# Fitting a minibinder to an HxlR family regulator

The target surface is mostly helical and comes in two parts. One is a helix with small alanines and leucines set between charged side chains. The other is a neighboring patch of aliphatic residues and threonines, edged by loops. Both belong to a Streptomyces transcriptional regulator of the HxlR family, and an 88-residue helical minibinder lies across them.

Target sequence: MLLAHGQAAVHRQDLETLDLVGDKWSMLVIGALAVGDARCSDLDTTIPAISRRMLTLTLKRLQRSGLVDRTAYAEVPPRVEYSLTGLGASLLSAIEPLAAWSAEQRTEIRRHQDAYDMSATRST

Starting binder: MNEEQRELLIMVALAVVIQGAKAIRDEKHFEKMEKYLASFLADASPEIIEKQNRLKEQLREALGKDEEKAKRIVRKMRRAALLYIASQ

Co-folded model of the target and the binder:
Amino acid sequence: MLLAHGQAAVHRQDLETLDLVGDKWSMLVIGALAVGDARCSDLDTTIPAISRRMLTLTLKRLQRSGLVDRTAYAEVPPRVEYSLTGLGASLLSAIEPLAAWSAEQRTEIRRHQDAYDMSATRST
Amino acid sequence: MNEEQRELLIMVALAVVIQGAKAIRDEKHFEKMEKYLASFLADASPEIIEKQNRLKEQLREALGKDEEKAKRIVRKMRRAALLYIASQ
């Protein structure tokens, strides 16, 4: 009984993880933090087209999931930095083969897309 | 560029950044980063090609010598890549 409940909770967590990797803002923030800690302003200027509201929501979502830590330093003015947790780093490592595959296959994927688009245009 | 092509290019940029970050700790990853950067630049404008290649050579010089400078260079490479993608 409890094992079946625990297995259901694991399946729900898998769906939440899939939602995280499917969100481009989350992936861009995680990638930005791969090099080292960053202030919110650094992330804002590094990730074009993201609104401050969307960046804040994304950081909160990542913090809630334990992928990112937020550290507030008592300075004048106050300084807030974000860093990738060990769990966040493990997710990035799990995504790395997919990113590598994308880089290795980009030209061939583009060629197939172009051919399909040209064929679809002729059919109409 | 359509949204699917932009999303693919974002994934390629992520591959470059991951290998760049790894190269800071272990220089053997620099060659893999170069390979993925070449994929990113395959259809790129001359401006972004020149900028990324300049940053790559600066990174090569910083690796194993100045870790904080290497981190700053990888961040600049990422910023330039994402700005380019957004402009397409």

The binder's first and second helices mainly cover the target's L92 to R110 stretch, while its fourth crosses the patch between L28 and P48. Each variant makes one substitution in the running best and is compared with it. Nothing here has been made or measured, so all structures and effects on binding are computed predictions.

## A86T

A86T is predicted to be tolerated, with no real gain. The binder's A86, in the fourth helix, has no lasting contact with the target, and threonine only grazes the target's P48. Elsewhere, binder K35 loses its salt bridge to E104 and binder R78 its hydrogen bond to T46, at no evident cost. The starting design remains the running best.

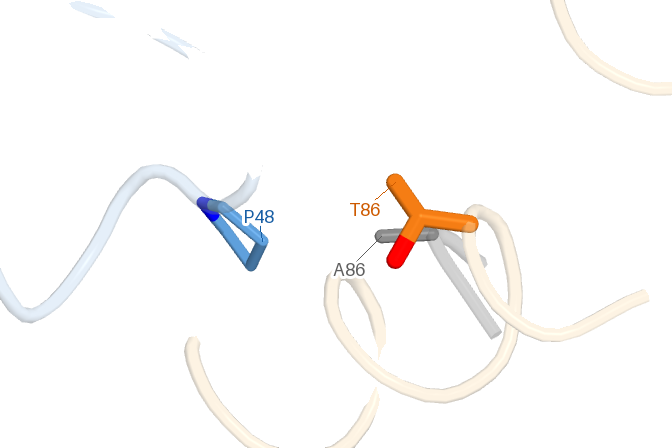
A86T beside the target's P48, with the old side chain in gray, the new one in orange and target residues in blue. Only one of the repeated predictions is pictured each time, with dashes for its possible hydrogen bonds; the discussion ignores those that don't recur across predictions.

## Q19L

The prediction for Q19L is severely damaging. In the binder's first helix, Q19 donates a hydrogen bond to the target's E96. Leucine is similar in size but has no donor, and it makes only faint contact there. Binder L14, A21 and S39 lose packing too. Replacing a carboxylate's polar partner with hydrocarbon probably unsettles the wider fit, and glutamine stays.

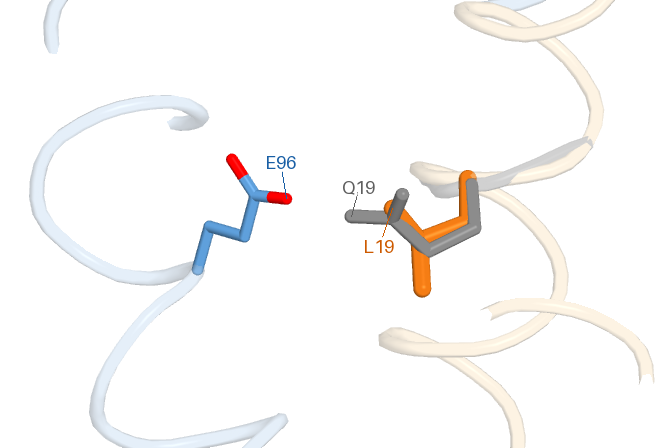
Q19L with the target's E96.

## A86D

A86D is predicted to be advantageous and becomes the running best. Where the binder's alanine had no steady partner, aspartate just brushes the target's A49. Binder R78 gains a hydrogen bond to the L28 backbone and contact with G31, while I10, A21 and K35 lose contacts. Since threonine made no difference here, the negative charge may matter, but the direct contacts do not explain the gain.

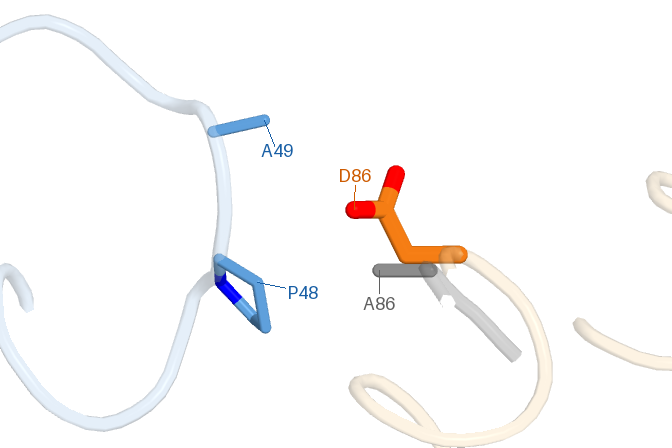
A86D near the target's P48 and A49.

## S39D

S39D is predicted to be highly damaging, and it is dropped. The binder's S39, in the second helix, rests against the target's A103 and hydrogen bonds to its backbone. Aspartate loses both interactions, keeping only a main-chain hydrogen bond to R106, and binder V12, R75 and R78 also lose packing. A larger, charged side chain likely fits poorly so close to the target helix, with acidic E104 next door.

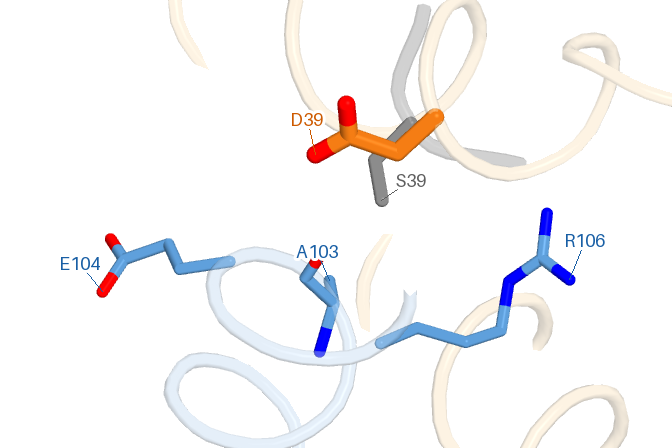
S39D with the target's A103, E104 and R106.

## A21N

At position 21, asparagine is predicted to be damaging. The binder's A21, in the first helix, lightly touches the target's A34 and V35, and N21 does no more, while binder R78 loses contacts with G31 and T46. These nonpolar neighbors may suit a methyl group better than an amide, though the local contacts reveal little. Alanine is retained.

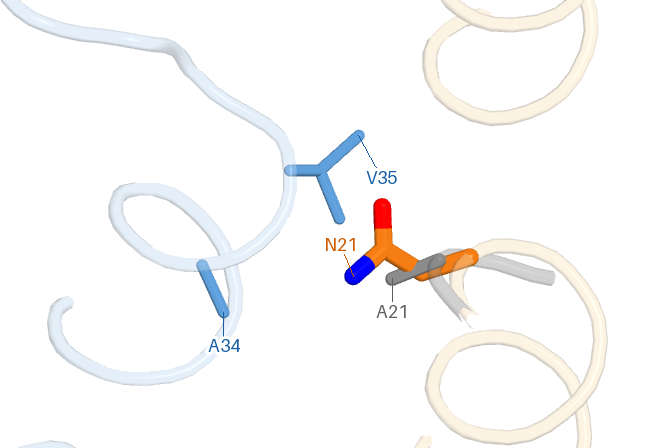
A21N facing the target's A34 and V35.

## K71A

K71A also comes out as damaging in the prediction. The binder's K71 lies against the target's V35 from the fourth helix, and alanine scarcely reaches it. Binder A21 picks up contact with V35, apparently without making up the difference. Lysine's long hydrocarbon stem probably serves as a cover for the valine, and it remains in the running best.

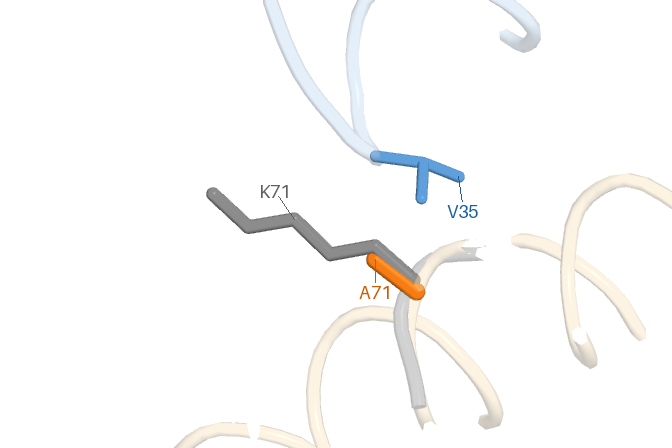
K71A next to the target's V35.

## I10E

Glutamate in place of I10 is predicted to be advantageous. In the running best, this isoleucine in the binder's first helix only skims the target's K24 and L28. E10 forms a salt bridge with K24, and binder A21 settles against A34 as R78 rearranges its contacts. The likely benefit is that an underused hydrophobic residue gives way to a partner for a positive charge. I10E joins A86D in the running best.

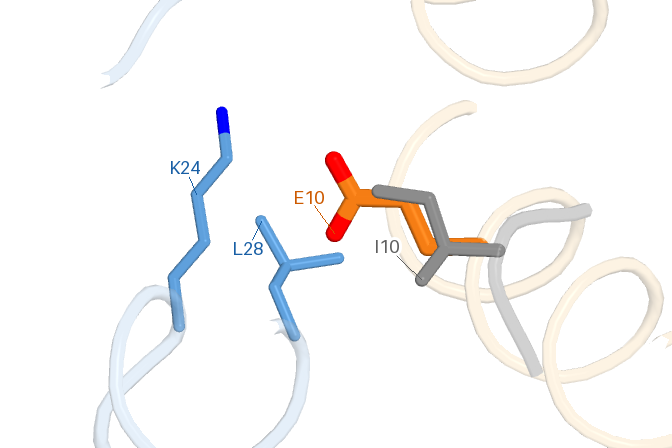
I10E with the target's K24 and L28.

## R78M

R78M is predicted to be advantageous and is carried forward. The binder's R78, in the fourth helix, leans on the target's T46 at this stage, after shifting its contacts from one variant to the next. Methionine keeps T46 and also nestles against L28 and A32, while binder L82 gains contact with I47. A flexible, uncharged side chain seems to suit this largely nonpolar patch better than one ending in a charge.

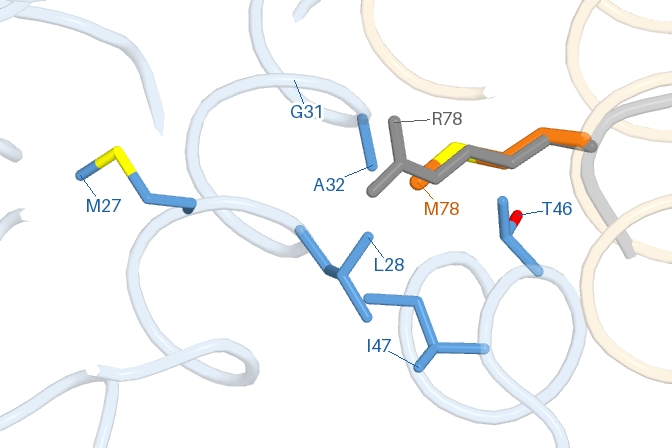
R78M among the target's M27, L28, G31, A32, T46 and I47.

## R75N

R75N is predicted to be tolerated, leaving the running best unchanged. From the fourth helix, the binder's R75 hydrogen bonds to the backbone of the target's G36 and D37 and lies against T46. The shorter asparagine has only glancing contact with A32, V35 and T46. Those hydrogen bonds may add little overall, perhaps because water can satisfy the same loop.

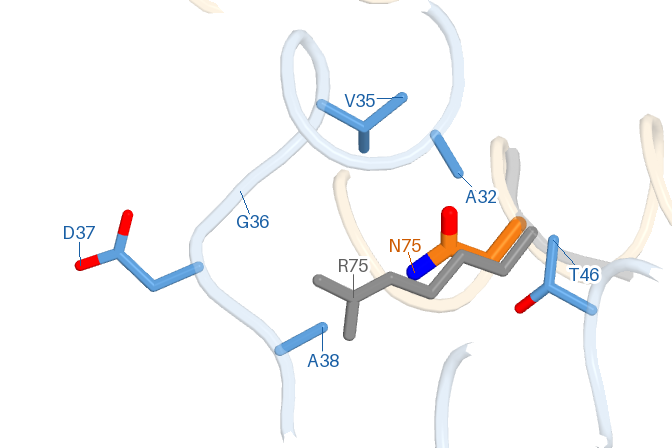
R75N with the target's A32, V35, G36, D37, A38 and T46.

## S39A

Alanine at position 39 is predicted to be tolerated but brings no gain, so serine stays. The binder loses the hydroxyl's hydrogen bond to the target's A103, yet keeps its packing there and its main-chain bond to R106. Set beside S39D, this suggests that being small and uncharged matters more here than the hydroxyl does.

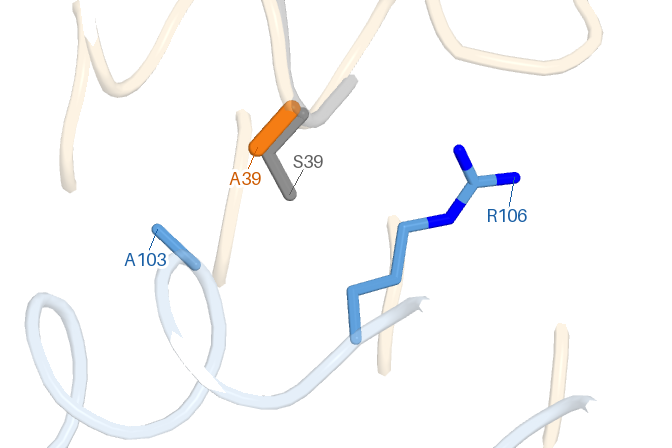
S39A against the target's A103 and R106.

## R79K

The prediction shows R79K as tolerated and essentially neutral. The binder's R79, in the fourth helix, stretches over the target's T45, T46 and P48 and hydrogen bonds to the T45 backbone. Lysine loses that bond but covers the same residues, so a long stem may be enough. The running best keeps arginine.

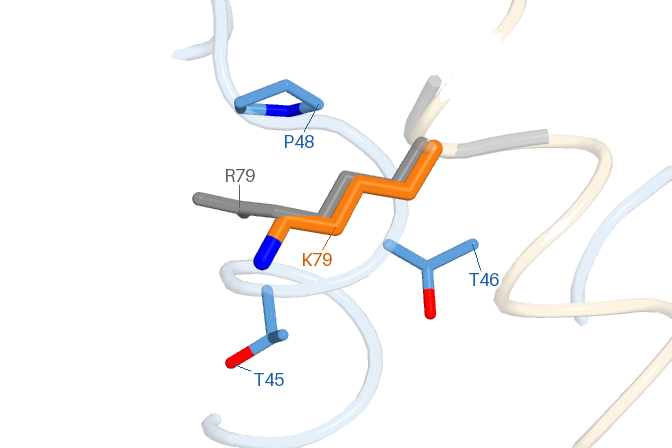
R79K over the target's T45, T46 and P48.

## Q5E

Q5E makes no appreciable predicted difference and is not adopted. Near the start of the binder's first helix, Q5 rests against the target's R110. Glutamate preserves that contact and adds a salt bridge, and binder F40 gains a main-chain hydrogen bond to R106. The target's acidic D114 and D117 lie nearby and may offset the attraction.

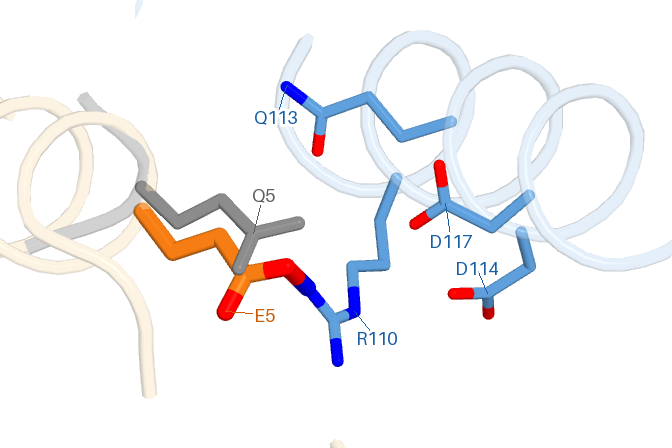
Q5E near the target's R110, Q113, D114 and D117.

## I18F

Phenylalanine at position 18 is predicted to be tolerated, without improving on the running best. The binder's I18, in the first helix, contacts the target's L92 and E96. The ring extends this to G31 and A99, and binder L14 meets M27 and L28. There appears to be room for more bulk, though the contacts do not show why it earns nothing. Isoleucine stays.

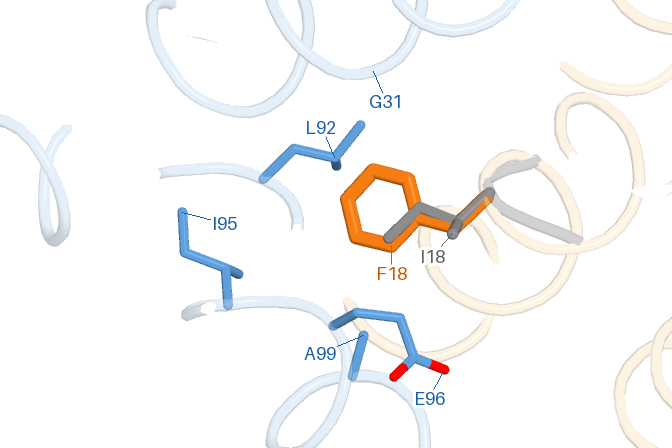
I18F among the target's G31, L92, I95, E96 and A99.

## H29N

H29N leaves predicted binding about where it was, and histidine is kept. Neither side chain at this position in the binder's second helix makes steady contact with the target, which fits the lack of effect.

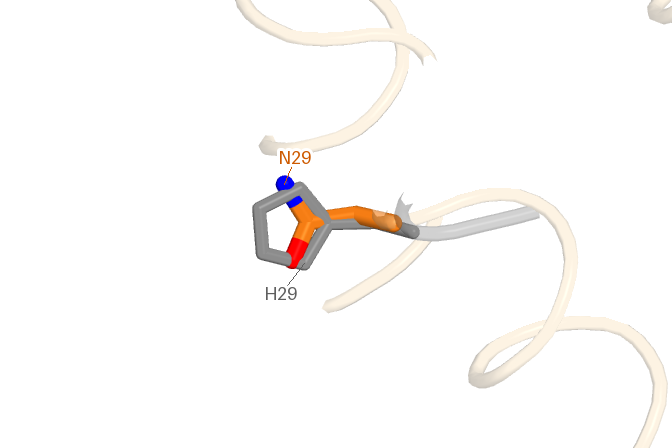
H29N, with no target residue close enough to be drawn.

## L82M

L82M is predicted to be tolerated, with nothing gained. The binder's L82, in the fourth helix, sits against the target's L28, I47 and P48. Methionine holds on to L28 and P48, while binder M78 takes over I47. The patch thus stays covered by nonpolar side chains, a plausible reason for the tie. Leucine remains.

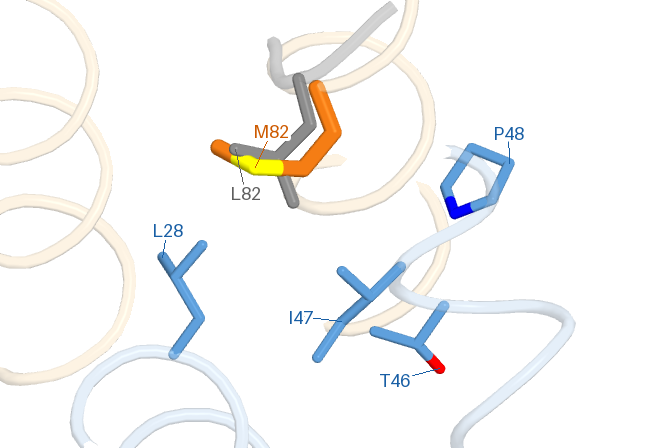
L82M with the target's L28, T46, I47 and P48.

## D43Y

For D43Y, the prediction is a tolerated change of little consequence, and it is not carried forward. The binder's D43, in a loop, forms a salt bridge with the target's R106. Tyrosine gives this up and lies against R110, while the main chain of binder F40 and A42 hydrogen bonds to R106. The new interactions may roughly replace the old.

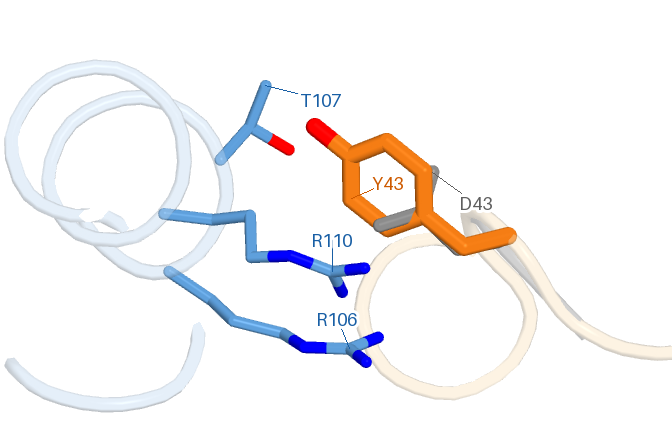
D43Y near the target's R106, T107 and R110.

## The resulting design

The best design overall carries I10E + R78M + A86D. It is predicted to be far better than the start, and its interface is modelled with confidence.

Final binder: MNEEQRELLEMVALAVVIQGAKAIRDEKHFEKMEKYLASFLADASPEIIEKQNRLKEQLREALGKDEEKAKRIVRKMMRAALLYIDSQ

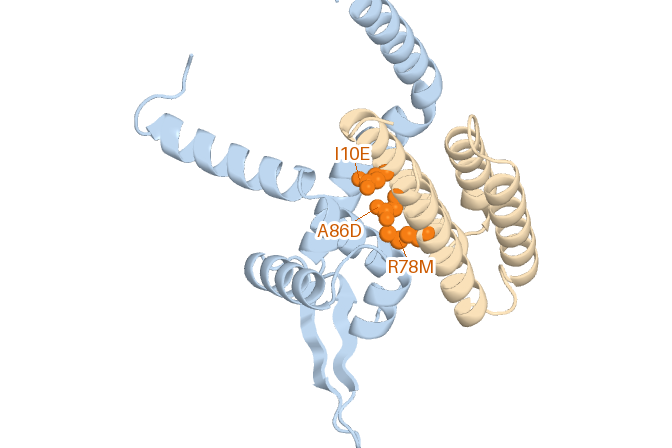
The whole final complex, with the target in pale blue, the binder in pale orange and side chains that differ from the start as orange spheres.

## What this target wants

Along the target's L92 to R110 helix, the modelled interface rests on the binder's nonpolar L8, L9, M11, V12, A15 and I18, together with Y36, though of these only I18 was varied. The predictions favor a hydrogen bond donor at binder position 19, facing the target's E96, and a small, uncharged residue at 39, against A103.

On the other patch, they favor methionine at binder position 78 and leucine or methionine at 82, covering the target's L28, A32, T46, I47 and P48. Long side chains suit 71 and 79, and alanine suits 21. Glutamate at 10 is favored opposite the target's K24, as is aspartate at 86, for less obvious reasons.

The substitutions to avoid, by these predictions, are leucine at binder position 19 and aspartate at 39 above all, followed by asparagine at 21 and alanine at 71. Extra contacts alone are a poor guide, since neither a new salt bridge at 5 nor a larger ring at 18 improves predicted binding.